# A nanobody against a response regulatory domain

The target is a response regulatory domain-containing protein, and the site is a patch of helices and adjoining loops. All structures and binding effects described here are computed, and none has been measured.

Target sequence: MSRILIVDDSPTEMFRFKEILAKHGFDVLEANNGADGVTIAQAEQPDLILMDVVMPGVNGFQATRQITRGDKTKHIPVVIVSTKDQDIDRVWGKRQGATDYLTKPIEEMLLIDVIKQNLDTE

Starting nanobody: ELQLVESGGGLVQAGGSLTVSCAASGRTLSDFVTGWSRQAPGKERELVAVIFLDGSLWYADTVKGRFTISRDNAKNTLYLQMNSLKPEDTAMYYCAAFDARGDLTTYWGQGTQVTVSG

Co-folded model of the target and the binder:
Amino acid sequence: MSRILIVDDSPTEMFRFKEILAKHGFDVLEANNGADGVTIAQAEQPDLILMDVVMPGVNGFQATRQITRGDKTKHIPVVIVSTKDQDIDRVWGKRQGATDYLTKPIEEMLLIDVIKQNLDTE
Amino acid sequence: ELQLVESGGGLVQAGGSLTVSCAASGRTLSDFVTGWSRQAPGKERELVAVIFLDGSLWYADTVKGRFTISRDNAKNTLYLQMNSLKPEDTAMYYCAAFDARGDLTTYWGQGTQVTVSG
């Protein structure tokens, strides 16, 4: 059973993602800020990370770079899920090492399809 | 405060070439991720070309091979050389600077119009 780390500081978004992922047979790990997301990725070795961008302190772009450049975590696919939807946000997210970029609000089936695609390539 | 002023737009025939410029003042362009976006009538603004902080380049697929972005740090000026222009390249072209140290706060110029006839 694949373990998905969700990094998001919104309790409402966290609850929604947890329900969607549990419905589709995934185990869920939670972090509510970018710094904790990096720490938990290192300690728990999730199979995939869903990363919000807009967070105080370490934002999602910065957390993604730390994960994708870190020796212990660079193998973990990071999918950004964010309200930031400009072309530069998508280009910048991919450049930080994210394997995909999804804009909120995201449909349940699209989210699941992207997760499965990223898990299949690893 | 960073200010961006585009120039060099105009009317050009299909297949022709044009270079647009963006003079920056108040801040140093090389401290930013810099680039060009464009907006055609009735369309959303589209990112065209970017220079990242490490000097590497990015181009949209629609312009790759035809457009070249460059920056002259001594003049604090960003350029977009556009070759093999097509009518679909007609747009208002905007210089942009993106503050990559944060969440990409964006500074825009007022734009320069490029019109490709034929």

The target's helices present Phe61, Gln62, Asp87, Ile88, Asp89, Val91, Trp92 and Arg95, and its loops add Val53, Val54, Asn59, Lys84 and Gln86. The nanobody meets the site with its three binding loops, CDR1 to CDR3, and part of its framework. Every replacement is in the binder, and each variant is built on and compared with the reference, the best design up to that point.

## CDR3 and the surface around target Ile88

The first variant changes leucine 104 to isoleucine, where the leucine lies against target Phe61, Ile88 and Trp92. The modelled interface deteriorates. Isoleucine keeps Phe61 but trades the other two for target Val54 and Lys84, with a backbone hydrogen bond to the lysine. Branching nearer the backbone may fit this spot less well.

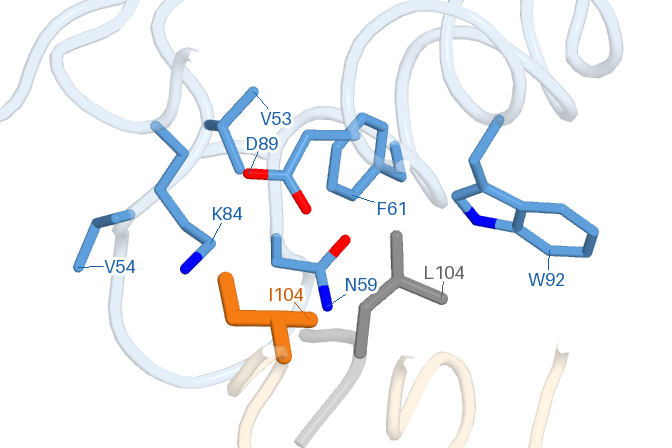
Leucine 104 to isoleucine, with the old side chain gray, the new one orange, and target residues including Val54, Phe61, Lys84 and Trp92 blue. Here and below, any dashes link polar atoms that lie close in one sampled model; the text counts only contacts that most of the models share.

Binder Phe98 rests on target Ile88. Changing phenylalanine 98 to leucine is computed to be favorable, and this variant becomes the reference. Leucine touches both Ile88 and target Trp92. Binder Leu53 also reaches Trp92, while binder Ser37 and the Ala100 backbone gain hydrogen bonds to target Asp87 and Asn59, respectively. The smaller side chain probably lets the surfaces settle together.

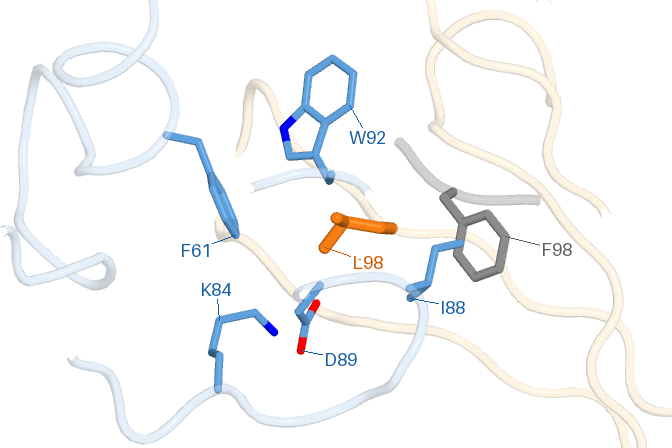
Phenylalanine 98 to leucine, beside target Phe61, Ile88 and Trp92.

The next variant combines glycine 35 to alanine, arginine 101 to lysine and threonine 106 to lysine. The glycine grazes target Ile88, the arginine grazes target Gln62, and the threonine hydrogen-bonds to target Lys84 and Asp89. The set is expected to hurt badly. Ala35 and Lys101 remain marginal contacts, while Lys106 forms a salt bridge with Asp89 but sits near the positive Lys84. Both hydrogen bonds to target Asp87 disappear. Charge repulsion may contribute, though no replacement is tested alone.

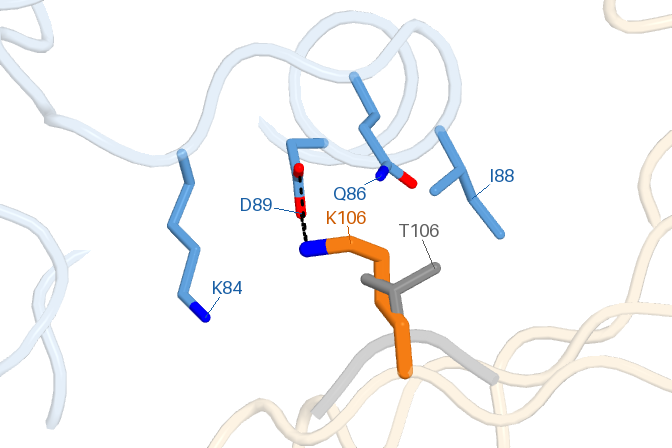
Threonine 106 to lysine, among target Lys84, Gln86, Ile88 and Asp89.

## Target Trp92, Arg95 and the Phe61 patch

Binder Leu53 and Ala100 both touch target Trp92, the alanine's backbone bonds to target Asn59, and binder Asp54 forms a salt bridge with target Arg95. With leucine 53 to asparagine, aspartate 54 to serine and alanine 100 to isoleucine, the modelled interface deteriorates sharply. The binder cannot be placed reliably, so its new contacts are unknown. Lost charge pairing and disturbed packing around Trp92 are both plausible causes.

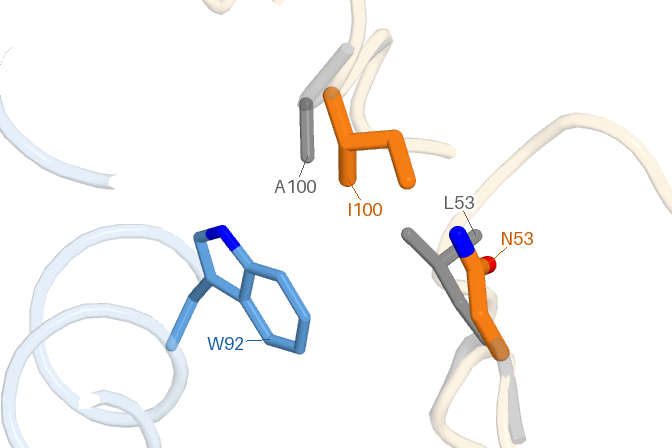
Alanine 100 to isoleucine and leucine 53 to asparagine near target Trp92, with the variant overlaid on the earlier design's pose.

Another variant changes leucine 104 to glutamine. In the current reference, the leucine nestles among target Val53, Val54, Asn59, Phe61 and Lys84. The replacement is computed to be strongly unfavorable. Glutamine retains the backbone hydrogen bond to Lys84 but loses both valines, suggesting that a polar amide is a poor match for this largely nonpolar patch.

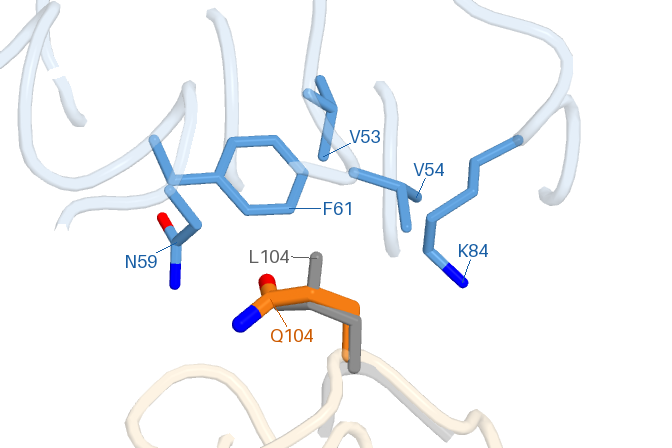
Leucine 104 to glutamine, among target Val53, Val54, Asn59, Phe61 and Lys84.

Valine 33 to isoleucine, phenylalanine 52 to glycine and tryptophan 58 to leucine come together. On the target, the valine touches Ile88 and Trp92, the phenylalanine spans Val91, Trp92 and Arg95, and the tryptophan meets Val91. The combination is expected to hurt considerably. Ile33 keeps the same partners and Leu58 still reaches Val91, but Gly52 only brushes Trp92, and binder Asp54 loses its salt bridge. Removing the phenyl ring probably leaves a gap, although the other replacements may share the cost.

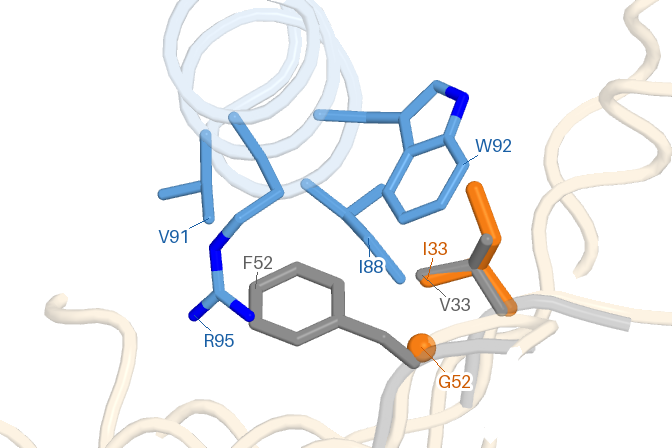
Valine 33 to isoleucine and phenylalanine 52 to glycine, facing target Ile88, Val91, Trp92 and Arg95.

Pairing aspartate 54 to threonine with tryptophan 58 to asparagine alters the residues that engage target Arg95 and Val91, respectively. The modelled interface deteriorates greatly, and no trustworthy binding arrangement emerges. A reasonable inference is that CDR2 depends on the negative charge, the broad aromatic surface, or both.

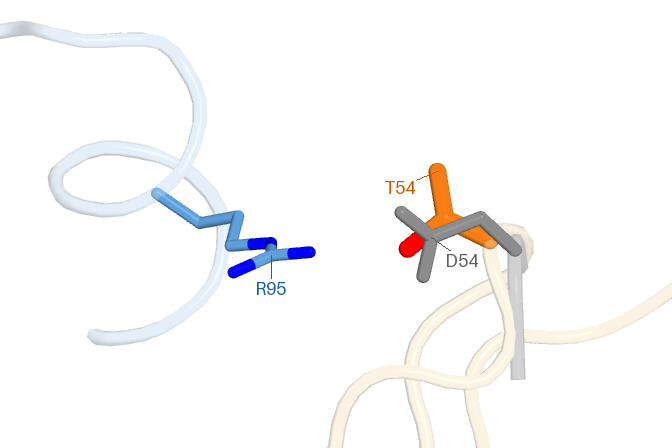
Aspartate 54 to threonine near target Arg95, with the variant superimposed on the earlier design's pose.

## The edge near target Gln62

The next replacements are arginine 101 to aspartate and aspartate 103 to serine. The arginine only skims target Gln62, and binder Asp103 has no stable partner in this reference. The modelled interface improves, and both replacements are carried forward. Asp101 hydrogen-bonds to Gln62, while Ser103 makes no lasting contact. A carboxylate is a good acceptor for glutamine's amide, which may explain the gain, but the serine's share is unresolved.

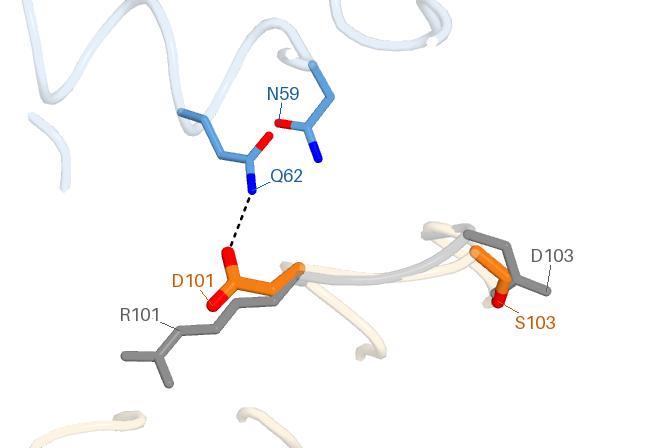
Arginine 101 to aspartate and aspartate 103 to serine, with target Asn59 and Gln62.

Leucine 98 to phenylalanine and aspartate 101 to arginine restore two starting residues, at positions now touching target Trp92 and Gln62. This reversal is computed to be highly unfavorable. Phe98 touches more target residues, yet the hydrogen bonds to target Asp87 and Asn59 vanish, and Arg101 lies near target Arg65. The ring may hold the surfaces apart while the two arginines repel.

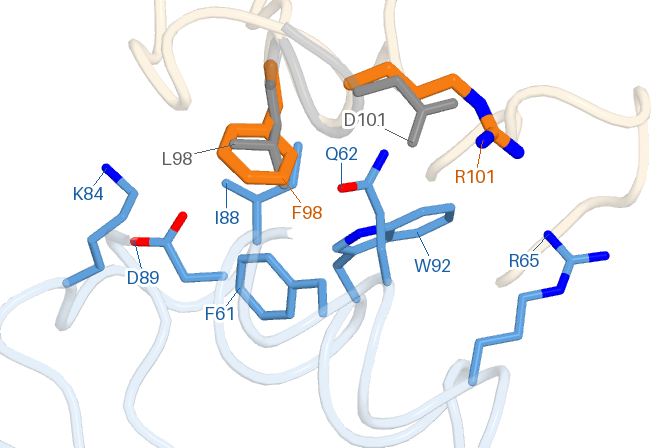
Leucine 98 to phenylalanine and aspartate 101 to arginine, with target Phe61, Gln62, Arg65, Ile88 and Trp92.

Binder Ala100 contacts target Asn59 and Trp92, and its neighbor Asp101 bonds to target Gln62. Changing alanine 100 to proline and aspartate 101 to leucine is expected to hurt. Proline preserves the alanine's contacts, whereas leucine leans on Gln62 without a hydrogen bond. That loss is a likely factor, though proline's rigidity could also matter.

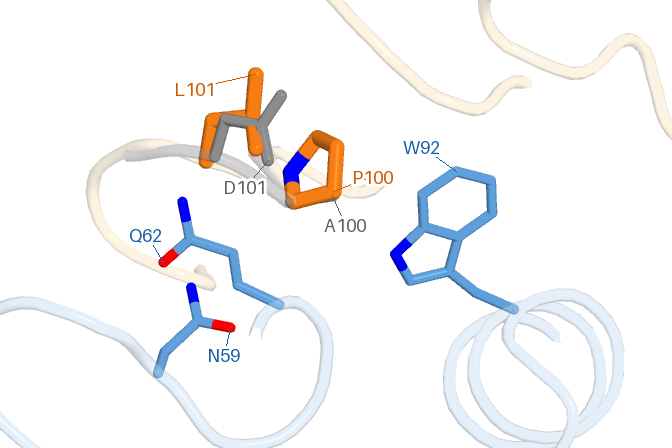
Alanine 100 to proline and aspartate 101 to leucine, beside target Asn59, Gln62 and Trp92.

A further variant combines phenylalanine 52 to histidine, aspartate 101 to isoleucine and threonine 106 to serine. On the target, the phenylalanine covers Val91, Trp92 and Arg95, the aspartate bonds to Gln62, and the threonine bonds to Lys84 and Asp89. The modelled interface deteriorates severely, with a placement too uncertain to assign contacts. A more polar ring at 52 and the missing carboxylate at 101 may each play a part.

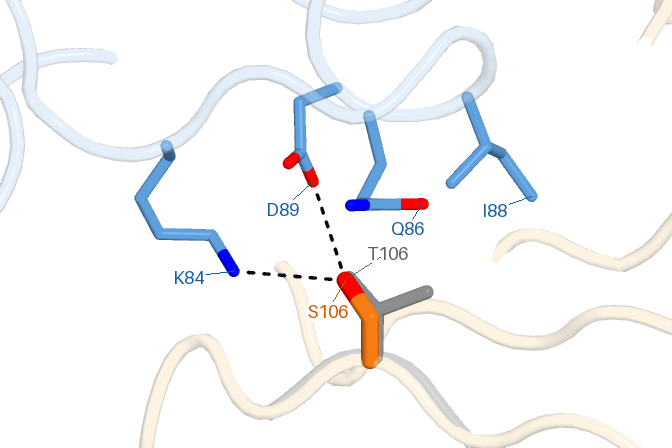
Threonine 106 to serine, with target Lys84, Gln86, Ile88 and Asp89.

## CDR2 beside target Arg95

Leucine 29 to isoleucine, serine 56 to glycine and leucine 57 to threonine are made together. The serine hydrogen-bonds to target Arg95, and neither leucine consistently touches the target. The set is computed to be favorable and becomes the reference. Gly56 only grazes Arg95, and the other two still lack steady contacts. Binder Trp108 gains a hydrogen bond to target Gln86, but the bonds to target Asp87 and from binder Thr106 to target Lys84 are lost. These contacts do not readily explain the gain.

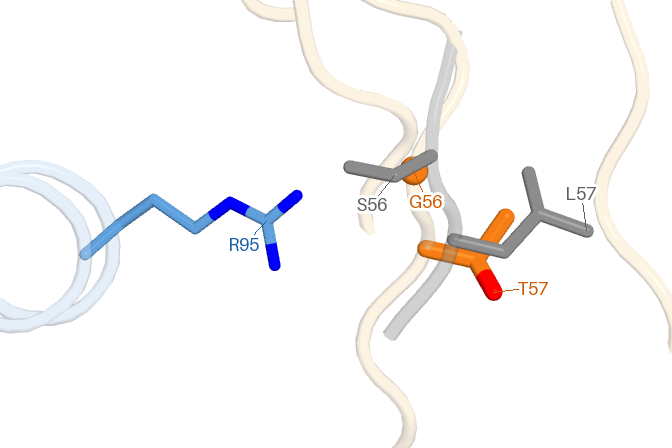
Serine 56 to glycine and leucine 57 to threonine, near target Arg95.

Next come phenylalanine 52 to leucine, aspartate 54 to leucine and glycine 56 to asparagine. The phenylalanine lies across target Val91, Trp92 and Arg95, and that arginine also pairs with the aspartate and brushes the glycine. These replacements are expected to hurt substantially. Leu52 misses Val91, Leu54 has no stable contact, and Asn56 remains peripheral. Binder Asp101 switches from target Gln62 to Arg65, and binder Trp108 loses its hydrogen bond. Reduced packing and the missing Arg95 salt bridge probably both contribute.

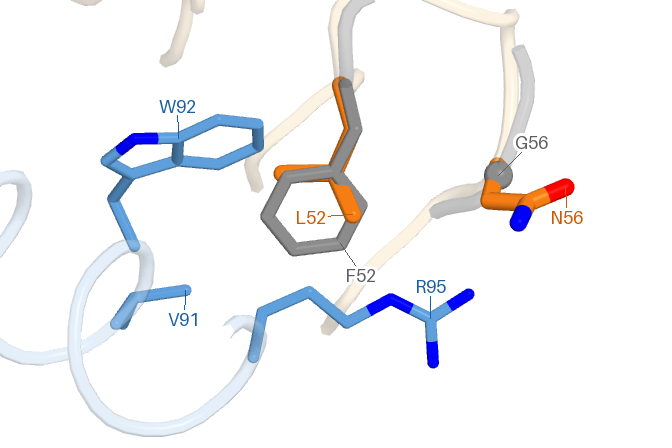
Phenylalanine 52 to leucine and glycine 56 to asparagine, facing target Val91, Trp92 and Arg95.

## CDR3 around target Phe61 and Lys84

Binder Leu104 still sits among target Val53, Val54, Asn59, Phe61 and Lys84. On changing leucine 104 to tyrosine, the modelled interface deteriorates markedly. Tyrosine hydrogen-bonds to target Asp89 but gives up the valines, Asn59 and the backbone bond to Lys84. Hydrogen bonds to target Gln62 and Gln86 also disappear. The long ring seems unable to occupy the space that suits leucine.

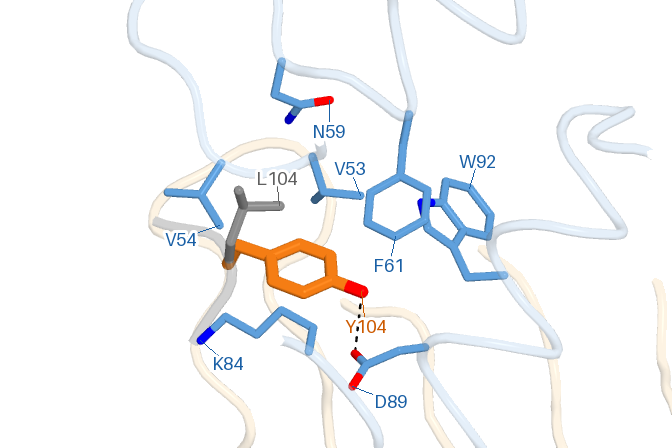
Leucine 104 to tyrosine, with target Val53, Val54, Phe61, Lys84 and Asp89.

Leucine 53 to threonine and leucine 98 to arginine replace two side chains that touch target Trp92. The pair is computed to be very unfavorable. Thr53 loses steady contact, while Arg98 lies along target Ile88 and Trp92 and forms a salt bridge with target Asp89. Hydrogen bonds to target Gln62, Lys84 and Gln86 are lost, so the new charge pair apparently cannot offset the wider disruption.

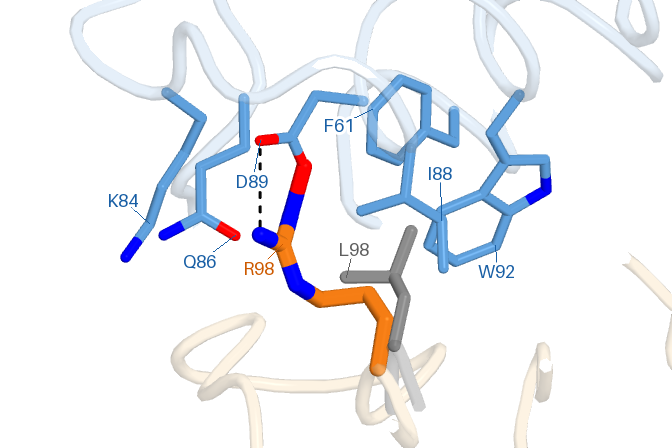
Leucine 98 to arginine, among target Lys84, Ile88, Asp89 and Trp92.

## The Trp92 helix and the CDR3 flank

Binder Val33 rests against target Ile88 and Trp92. Changing valine 33 to glycine is expected to hurt. Glycine scarcely reaches either residue, which suggests that the valine supplies useful nonpolar packing.

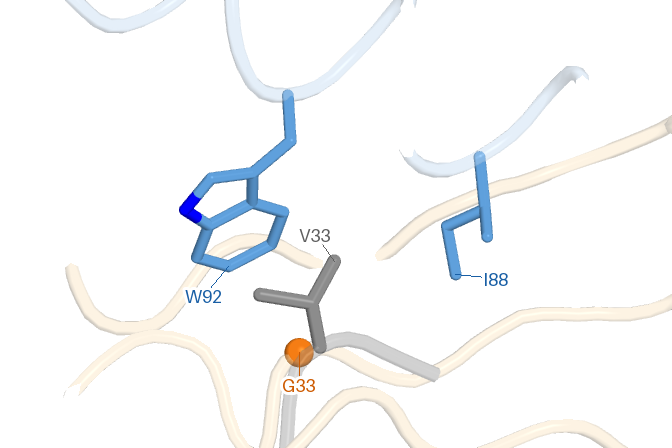
Valine 33 to glycine, beside target Ile88 and Trp92.

Phenylalanine 52 to alanine removes the ring that covers target Val91, Trp92 and Arg95. The modelled interface deteriorates. Alanine still touches Trp92 and Arg95 but loses Val91. Elsewhere, binder Trp108 loses its packing against target Gln86, and binder Asp101 gains a salt bridge with target Arg65. Glycine and leucine at position 52 also miss Val91, so the ring's reach probably matters.

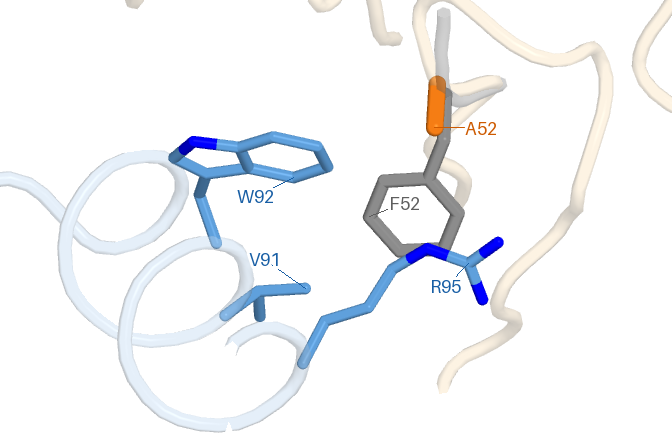
Phenylalanine 52 to alanine, facing target Val91, Trp92 and Arg95.

Binder Thr105 has no persistent target contact. Changing threonine 105 to arginine leaves the modelled interface essentially unchanged, and the reference is retained. Arginine finds no steady partner either, presumably because this position lies clear of the target.

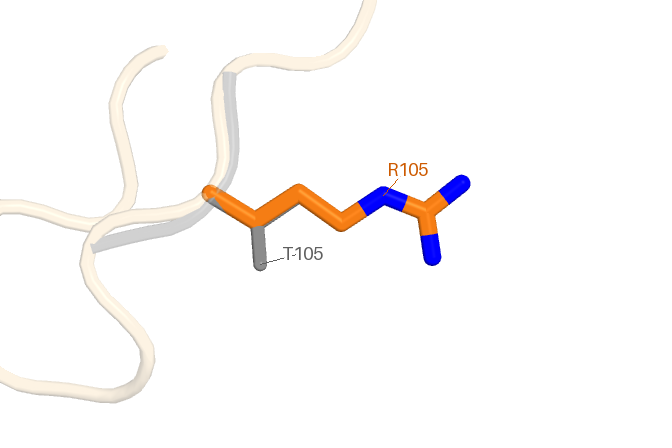
Threonine 105 to arginine, with no target residue near enough to be drawn.

## The whole interface

The best design overall carries leucine 29 to isoleucine, serine 56 to glycine, leucine 57 to threonine, phenylalanine 98 to leucine, arginine 101 to aspartate and aspartate 103 to serine. Its interface is predicted with confidence and is computed to be far more favorable than the starting one.

Final nanobody: ELQLVESGGGLVQAGGSLTVSCAASGRTISDFVTGWSRQAPGKERELVAVIFLDGGTWYADTVKGRFTISRDNAKNTLYLQMNSLKPEDTAMYYCAALDADGSLTTYWGQGTQVTVSG

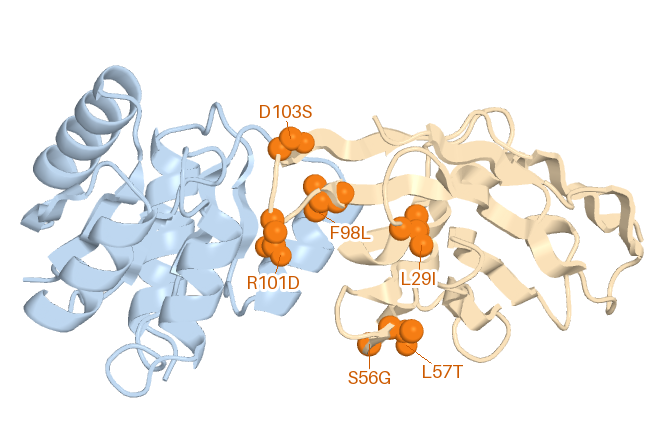
The whole final complex, with the target pale blue, the binder pale orange and the side chains that differ from the start as orange spheres.

The predictions favor a closely fitted nonpolar cover over target Ile88, Val91 and Trp92, supplied by binder Val33, Leu47, Phe52, Leu53, Trp58, Leu98 and Ala100. Single replacements support valine over glycine at 33, phenylalanine over alanine at 52, and leucine over phenylalanine at 98. In the patch around target Phe61, binder Leu104 is preferred to isoleucine and strongly preferred to glutamine or tyrosine.

Around this core, the predictions favor matched polar partners: binder Asp54 with target Arg95, binder Asp101 with target Gln62, and binder Trp108 with target Gln86, along with CDR3 backbone bonds to target Asn59 and Lys84. The evidence here is less direct, since the aspartates change only in combinations and Trp108 is never replaced.

The modelled outcomes argue against stripping side chains from the nonpolar core or adding bulk at binder positions 98 and 104. More tentatively, they discourage positive charge near target Arg65 or Lys84. A new salt bridge or hydrogen bond to target Asp89 is not expected to help when it comes at the expense of the surrounding fit.